# A helical minibinder on a staphylococcal DUF1024 protein, change by change

A tyrosine stands toward one end of this site, with aspartates spaced along the helices around it. Further along, the surface turns greasy, with leucines, a valine and small residues, including a pair of neighboring glycines. The target is a DUF1024 family protein from *Staphylococcus*; the name marks a domain of unknown function. The binder is a 76-residue minibinder.

Every structure and outcome here is computed: nobody has made or tested any of these binders, so all effects on binding are predictions.

Target sequence: MENVRKEVVNKGKALVDVAHYGGELKGYRKVIDLICSKMDDAQDETYGILGDLLDLVSDNYNQVNILEEKANKQLNDILDKKITSSDECLATESDNA

Starting binder: MARALSRDGRAIYYRRILGEEARPRLRRFLINLVRFLRQSGITDREIIYRIAYILARRYYDDDPEAIDEILRQVLN

This is the structural model for those sequences.
């Protein structure tokens, strides 16, 4: 009854999540590039502060990277799985990204 | 840039990783997006290409040649 609508919504949500995280990664890449560019011209304390910022931004990038990979896997699984009457014909052990 | 590579290992490391991950990530997105569109009933190659190109440019990469190359492979 509502399974088809929920599946369509879930598929669309997975695509939106992938695009959302993809856009965040692109944004973080630009920030990381900027920080690295400023470190090329920096010295002493400024260099250290920029290095600390690089570490912080990179931690956020790595966290979003995990989410984007999971969202991609979810989308791919939905696209592959479609409608299986059971969950046994899928490799459940590799459900994690 | 060679000078950036010899200046700080952390900056070199992050720049390298970001460069190495971009193309596979774009490809993965485009494969799934094209499949999504086809399963949604959108099968016209030109329409799929335009939608996928716009979204790839927006969310994954600004390089038109990379997007075009991968889309031609995926749509084949």
């Amino acid at each position: 009854m509502e399974n088809v609508r929920k599946e369509v919504v879930n598929k669309g949500k997975a695509l939106v999540d992938v695009a959302h995280y993809g856009g965040e990664l692109k944004g973080y890449r630009k920030v990381i590039d900027l920080i690295c560019s400023k470190m090329d011209d920096a010295q002493d304390e400024t260099y250290g502060i920029l290095g600390d910022l690089l570490d912080l931004v990179s931690d956020n990038y790595n966290q979003v990277n995990i989410l984007e990979e999971k969202a991609n896997k979810q989308l791919n699984d939905i696209l592959d799985k479609k409608i299986t009457s059971s969950d046994e014909c899928l490799a459940t052990e590799s459900d994690n990204a | 840039m060679a000078r950036a590579l010899s200046r700080d290992g952390r900056a070199i490391y992050y720049r390298r990783i970001l460069g190495e991950e971009a193309r596979p990530r774009l490809r993965r997105f485009l494969i799934n997006l094209v499949r999504f569109l086809r399963q949604s009933g959108i099968t016209d190659r030109e329409i799929i290409y335009r939608i996928a190109y716009i979204l790839a440019r927006r969310y994954y990469d600004d390089d038109p040649e990379a997007i075009d190359e991968i889309l031609r492979q995926v749509l084949n």

The tyrosine is the target's Tyr47, and the glycines are its Gly22 and Gly23. The binder's long first helix crosses most of the site. Its Asp8 lies at Tyr47, its Phe29 and Phe36 lie over the greasy stretch around the target's Leu15, and its second helix sits near the target's Lys26. Each step below modifies the current lead, which at first is the starting binder.

## Step 1: R7Y + Q39Y

Both changes are in the first helix. Arg7 only grazes the target's Met39 and Tyr47, while Gln39 hydrogen-bonds to the target's Lys11 and Leu79 and packs against Leu79 and Lys82. The pair is predicted to be tolerated, with no real change, so the lead stays as it is. Tyr7 now packs on Met39 and Tyr47, and Tyr39 trades its old partners for the target's Glu7, Val8 and Lys11. Contacts gained and lost probably roughly balance.

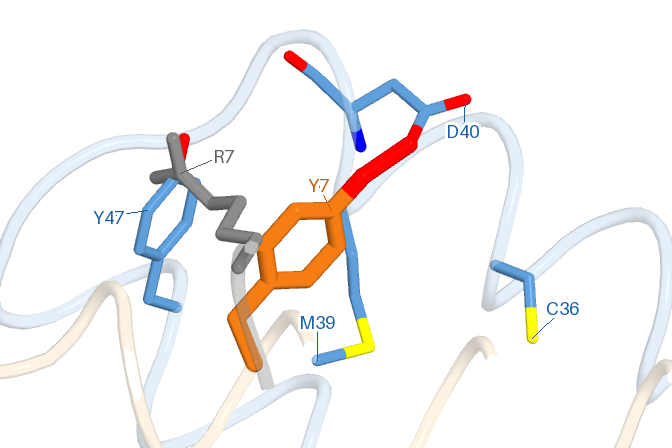
R7Y beside the target's Cys36, Met39, Asp40 and Tyr47, with the old side chain gray, the new one orange and the target's residues blue. Only one of the repeated predictions is pictured each time, with dashes for its possible hydrogen bonds; the text goes by what most predictions agree on, which may be fewer bonds.

## Step 2: R7A + F36L + R58N

Arg7 again has little contact to lose. Phe36 packs on the target's Lys11, Gly12 and Leu15, and Arg58, in the second helix, hydrogen-bonds to Lys26 through its backbone. Predicted binding is weaker, and the lead is kept. Asn58 keeps the backbone bond and Ala7 still meets Tyr47, but Leu36 no longer reaches Gly12. Losing the broad aromatic ring may matter, though three changes arrived together.

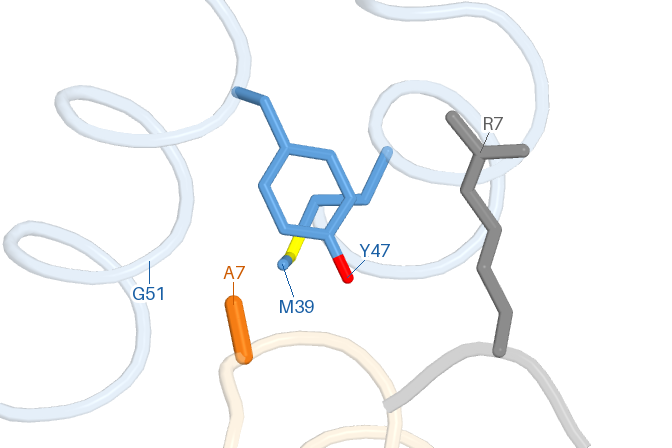
R7A beside the target's Met39, Tyr47 and Gly51.

## Step 3: Y14E + N32A + Y60M

Tyr14 packs on the target's Leu54 and Ser58. Asn32 hydrogen-bonds to Asn72 and packs on Leu75 and Leu79. Tyr60, in the second helix, packs on Gly22 and hydrogen-bonds to Val18's backbone and to Glu68. Together, the three changes are expected to hurt, so none is carried forward. The binder shifts on the target: Glu14 finds no steady partner, Met60 only brushes Lys26, and Arg10 and Arg15 lose their salt bridges to the target's Asp55 and Asp40. Adding a negative charge to a binder that faces many acidic residues is one plausible cause, but the bundle can't be untangled.

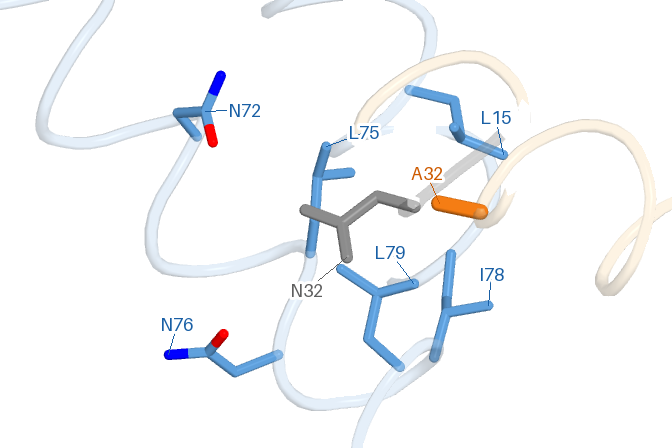
N32A beside the target's Leu15, Asn72, Leu75, Asn76, Ile78 and Leu79.

## Step 4: A11K + R58K

Ala11, in the first helix, has only slight contact with the target's Cys36 and Leu54. Arg58 holds Lys26 through its backbone. This pair is predicted to bind more tightly, and both changes enter the current lead. Lys11 packs on Cys36 and Met39 and forms a salt bridge with the target's Asp40, while Lys58 makes only light contact with Lys26. The new charge pairing at position 11 is the likelier source of the gain, though the two changes are not separated.

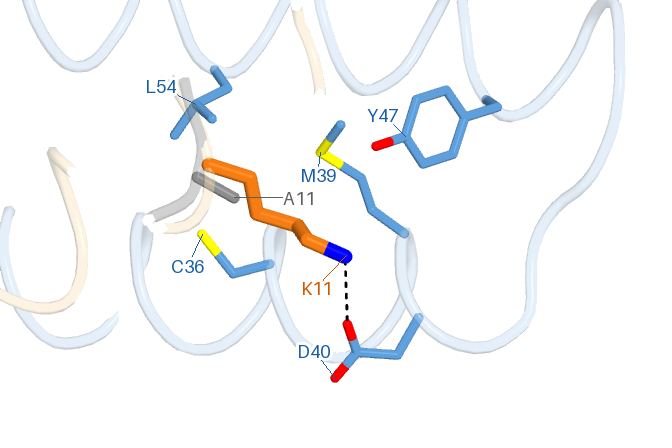
A11K beside the target's Cys36, Met39, Asp40, Tyr47 and Leu54.

## Step 5: F29L + D61M

Phe29, in the first helix, packs on the target's Leu15 and Ala19. Asp61, in the loop after the second helix, hardly meets Lys26. Predicted binding is much weaker, and the lead stands. Leu29 retains only a light touch on Val18, while Met61 is as peripheral as the aspartate was. Suspicion therefore falls on the lost ring at position 29, without proof.

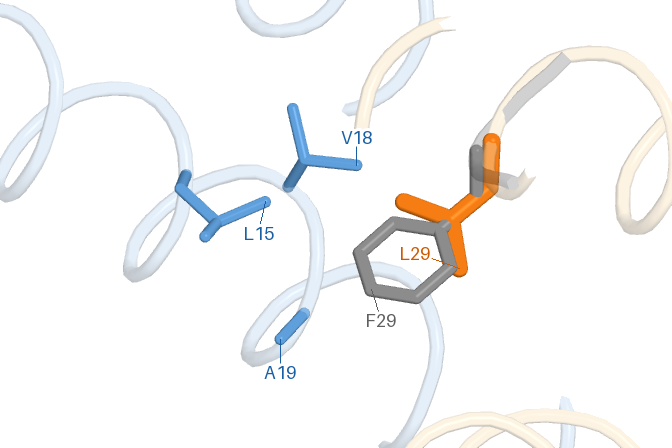
F29L beside the target's Leu15, Val18 and Ala19.

## Step 6: R15W + F29M

Arg15 packs on the target's Cys36 and forms a salt bridge with Asp40; Phe29 is as in the previous step. The combination is predicted to be severely damaging and is dropped. Trp15 packs on Cys36 and Ser37 but, being uncharged, cannot pair with Asp40. Met29 reaches Val18 and loses Leu15 and Ala19. Either loss could contribute.

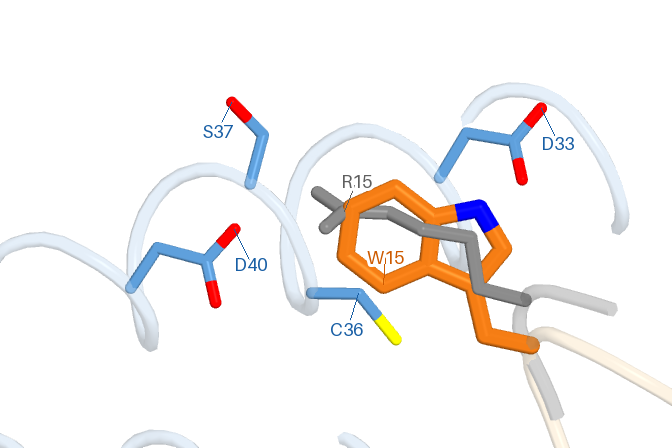
R15W beside the target's Asp33, Cys36, Ser37 and Asp40.

## Step 7: R7T + K11V

In the current lead, Arg7 is well engaged: it packs on the target's Met39, Tyr47, Gly48 and Gly51 and forms a salt bridge with Asp52. Lys11 has its salt bridge with Asp40. Replacing both is expected to reduce affinity, so the lead is unchanged. Thr7 keeps only Tyr47, and Val11 keeps its packing on Cys36 and Met39 but not the ion pair. Two positive charges facing aspartates are gone, a reasonable explanation for the loss.

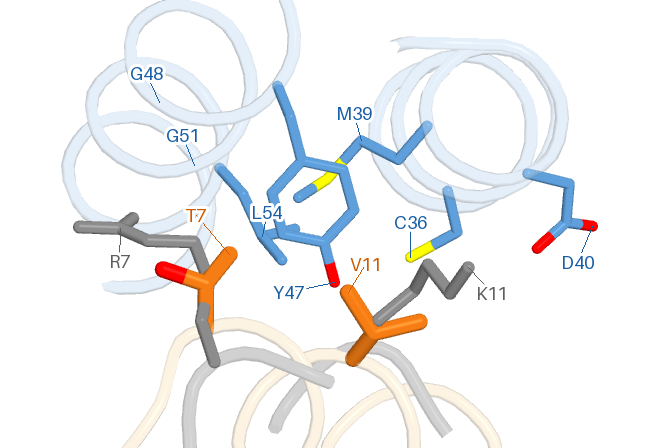
R7T + K11V beside the target's Cys36, Met39, Asp40, Tyr47, Gly48, Gly51 and Leu54.

## Step 8: F29L + F36M

Both aromatic residues of the greasy stretch change here: Phe29 on the target's Leu15 and Ala19, and Phe36 on Lys11, Gly12 and Leu15. The double change is expected to hurt badly, and the lead remains. Leu29 makes only faint contact with Leu15 and Val18. Met36 gains Leu79 but gives up Gly12. Flexible or smaller side chains seem poor stand-ins for the two rings.

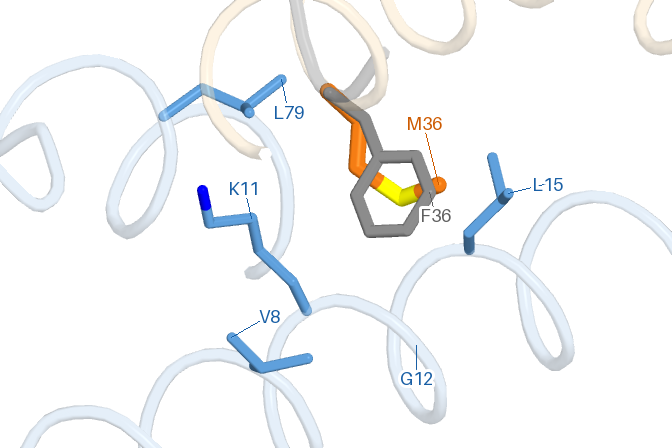
F36M beside the target's Val8, Lys11, Gly12, Leu15 and Leu79.

## Step 9: D8E + N32A + R57L

Asp8 hydrogen-bonds to Tyr47. Asn32 hydrogen-bonds to the target's Asn72 and Asn76 and packs on Leu75 and Leu79. Arg57, in the second helix, barely meets Lys26. Predicted binding is stronger, and all three changes join the current lead. Glu8 keeps the bond to Tyr47 and adds one from its backbone; Leu57 gains a backbone bond to Lys26; Ala32 keeps only Leu75. Removing a positive charge near Lys26 may help, but the contacts don't show which change matters.

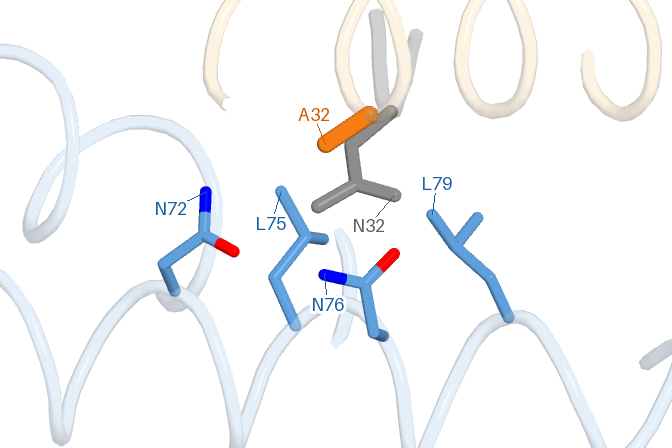
N32A beside the target's Asn72, Leu75, Asn76 and Leu79.

## Step 10: F36I + Y59L

Phe36 still covers Lys11, Gly12 and Leu15. Tyr59, in the second helix, packs on the target's Ala19 and Gly23 and shares a backbone-to-backbone hydrogen bond with Gly23. The pair is predicted to bind far more weakly, and neither change is kept. The model gives no trustworthy placement, so there are no new contacts to read. Both changes remove an aromatic ring, which may be the problem.

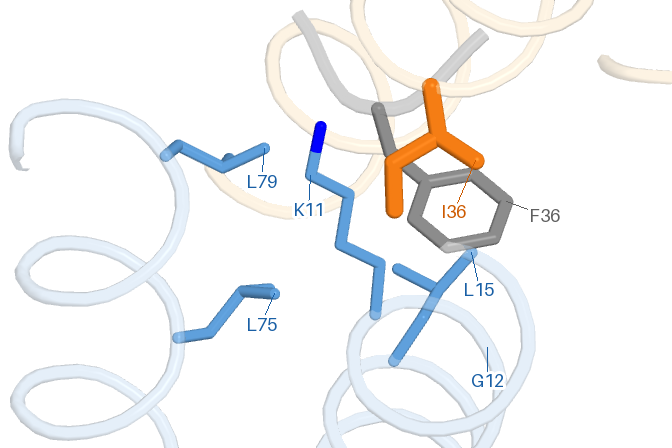
F36I beside the target's Lys11, Gly12, Leu15, Leu75 and Leu79.

## Step 11: L30I + K58R

Leu30, in the first helix, has no steady contact with the target, and Lys58 reaches Lys26 through its backbone. Predicted binding is essentially unchanged, so the lead stays put. Ile30 also makes no steady contact, and Arg58 keeps the backbone bond. Both swaps are chemically mild, which fits the result.

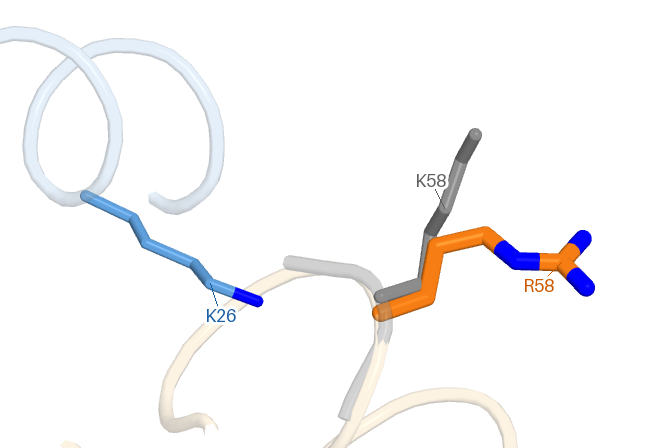
K58R beside the target's Lys26.

## Step 12: E21Q + L33Q + K58L

Glu21 hydrogen-bonds to the target's Tyr61, Leu33 packs on Leu15, and Lys58 has its backbone bond to Lys26. As a set, the changes are predicted to be highly damaging, and the lead holds. Gln21 keeps its bond, whereas Gln33 scarcely meets Leu15 and Leu58 loses the backbone bond. A polar side chain in a greasy contact is a likely cost, though not an isolated one.

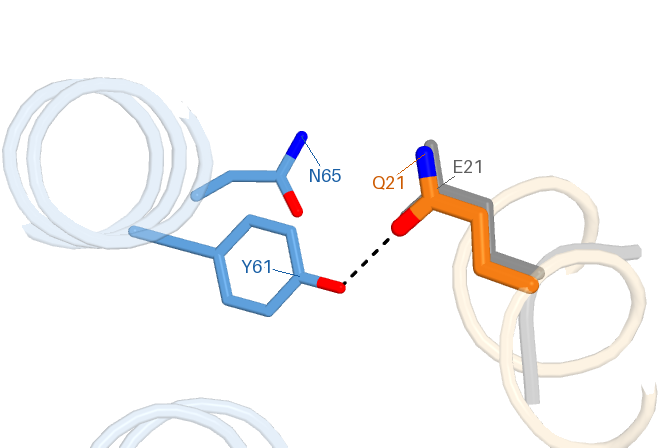
E21Q beside the target's Tyr61 and Asn65.

## Step 13: E21D + F36L

Glu21 bonds to Tyr61, and Phe36 packs on Lys11, Gly12 and Leu15. The pair is expected to reduce affinity, leaving the lead in place. Asp21 preserves the bond to Tyr61. Leu36 touches Lys11, Leu15 and Leu79 but again misses Gly12, so the smaller, non-aromatic side chain is the likelier weakness.

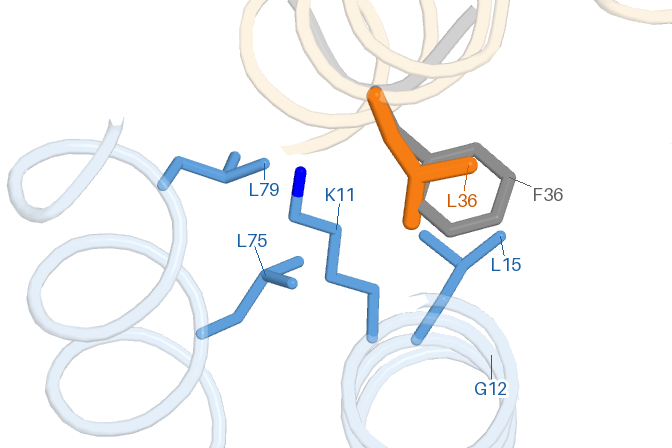
F36L beside the target's Lys11, Gly12, Leu15, Leu75 and Leu79.

## Step 14: L57I + Y60M + D62G

Leu57 offers a backbone bond to Lys26. Tyr60 packs on Gly22 and Glu68 and hydrogen-bonds to Val18's backbone, Arg29 and Glu68. Asp62, in the loop, forms salt bridges with the target's Lys26 and Lys30. Surprisingly, the trio is predicted to be tolerated, neither helping nor hurting, and the lead is retained. The binder shifts: Met60 makes a backbone bond to Lys26, Gly62 has little contact, and Phe29 and Pro64 pack on Ala19. These new contacts may compensate for those lost.

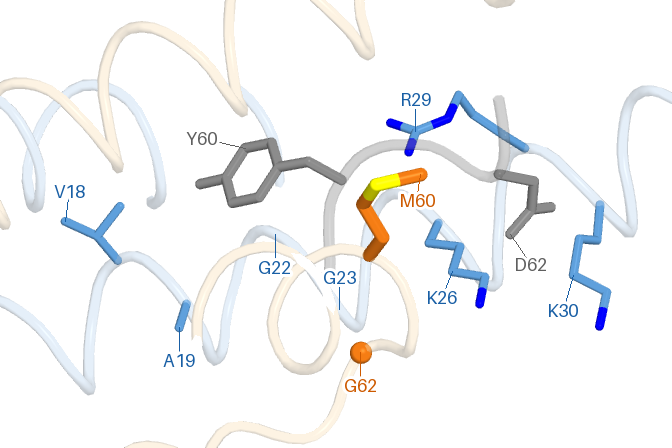
Y60M + D62G beside the target's Val18, Ala19, Gly22, Gly23, Lys26, Arg29 and Lys30.

## Step 15: I12R + R25D + Y60A

Ile12 has no steady target contact. Arg25 packs on the target's Leu25 and Glu68 and hydrogen-bonds to Tyr61 and Asn65, and Tyr60 has the contacts described in the previous step. Predicted binding is much weaker, and the lead is unaltered. No reliable placement emerges. Asp25 would bring a negative charge toward Glu68, a plausible clash of like charges, but the other changes may share the blame.

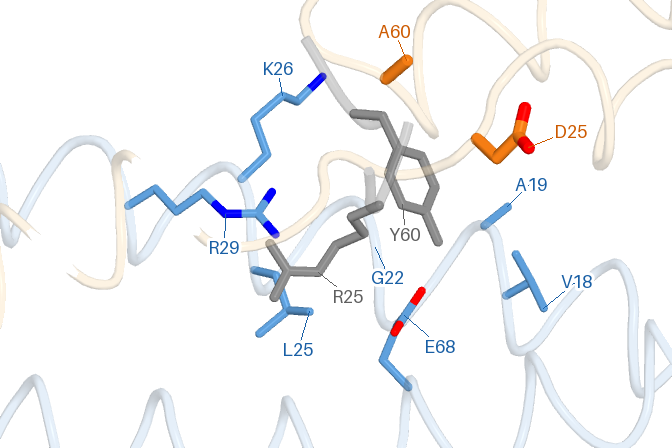
Y60A + R25D beside the target's Val18, Ala19, Gly22, Leu25, Lys26, Arg29 and Glu68.

## Step 16: R7H + K11I

Arg7 and Lys11 again hold Asp52 and Asp40 through salt bridges, along with their packing. This version is predicted to be strongly damaging, so the lead survives. His7 and Ile11 keep all the packing, but both salt bridges disappear. Lost charge pairing fits the direction of the result, though the contacts don't explain its size.

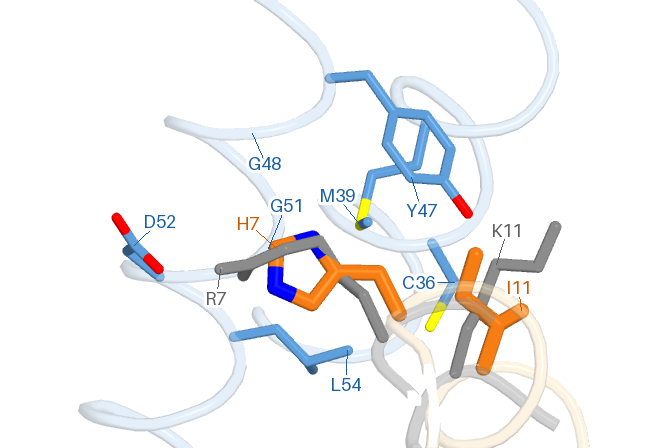
R7H + K11I beside the target's Cys36, Met39, Tyr47, Gly48, Gly51, Asp52 and Leu54.

## Step 17: K11W + Q39N + D62M

Lys11 pairs with Asp40, Gln39 hydrogen-bonds to Leu79's backbone and packs on Leu79, and Asp62 pairs with Lys26 and Lys30. The three changes are expected to hurt severely, and none is adopted. The model doesn't settle on a dependable placement. Two charged partners are replaced by uncharged side chains, which may contribute.

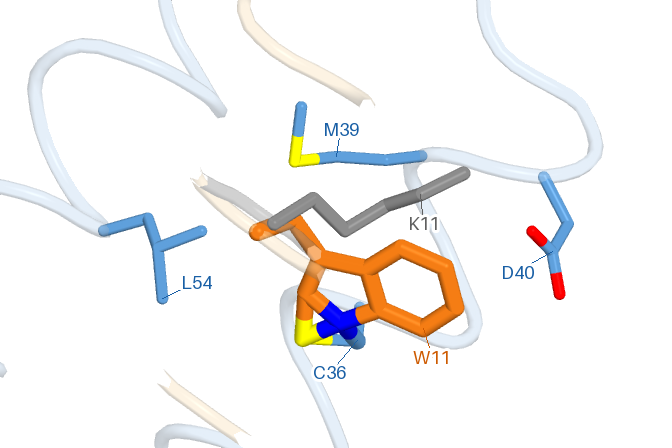
K11W beside the target's Cys36, Met39, Asp40 and Leu54.

## The design after the last step

The best design is the lead set in Step 9. It differs from the start by D8E + A11K + N32A + R57L + R58K, and its predicted binding is much stronger.

Final binder: MARALSREGRKIYYRRILGEEARPRLRRFLIALVRFLRQSGITDREIIYRIAYILALKYYDDDPEAIDEILRQVLN

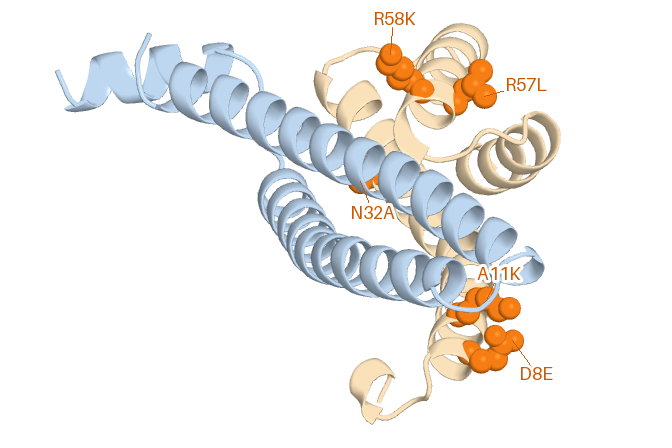
The whole final complex, with the target pale blue, the binder pale orange and the changed side chains as orange spheres.

## What this target wants from a binder

The predictions favor positive charge opposite the target's aspartates. Lysine at position 11 is the best-supported case: it arrives in a winning pair, and valine, isoleucine and tryptophan all appear in losing sets. Arginines at 7 and 15 fit the same pattern, with less certainty. Tyrosine at 7 was tolerated, but before Arg7 had engaged Asp52.

Over the greasy stretch, the predictions favor phenylalanine at 29 and 36. Every replacement tried, whether leucine or methionine at either position or isoleucine at 36, came in a set that lost, though never alone. Leucine at 33 also suits this region, and a polar side chain there is best avoided.

Near Tyr47, a short acidic side chain at position 8 works, with glutamate in the best design. At 21, glutamine and aspartate both keep the bond to Tyr61, so their losing sets don't show that glutamate is essential.

Other positions look more forgiving. Alanine at 32 appears in both a losing and a winning set. Around Lys26, lysine or arginine at 58 is acceptable, and the backbone bonds there seem worth preserving. Tyr60 and Asp62 make many contacts, yet one set replacing both was tolerated, so their importance remains open. Above all, avoid giving up charge pairs or aromatic rings for side chains that merely fill space.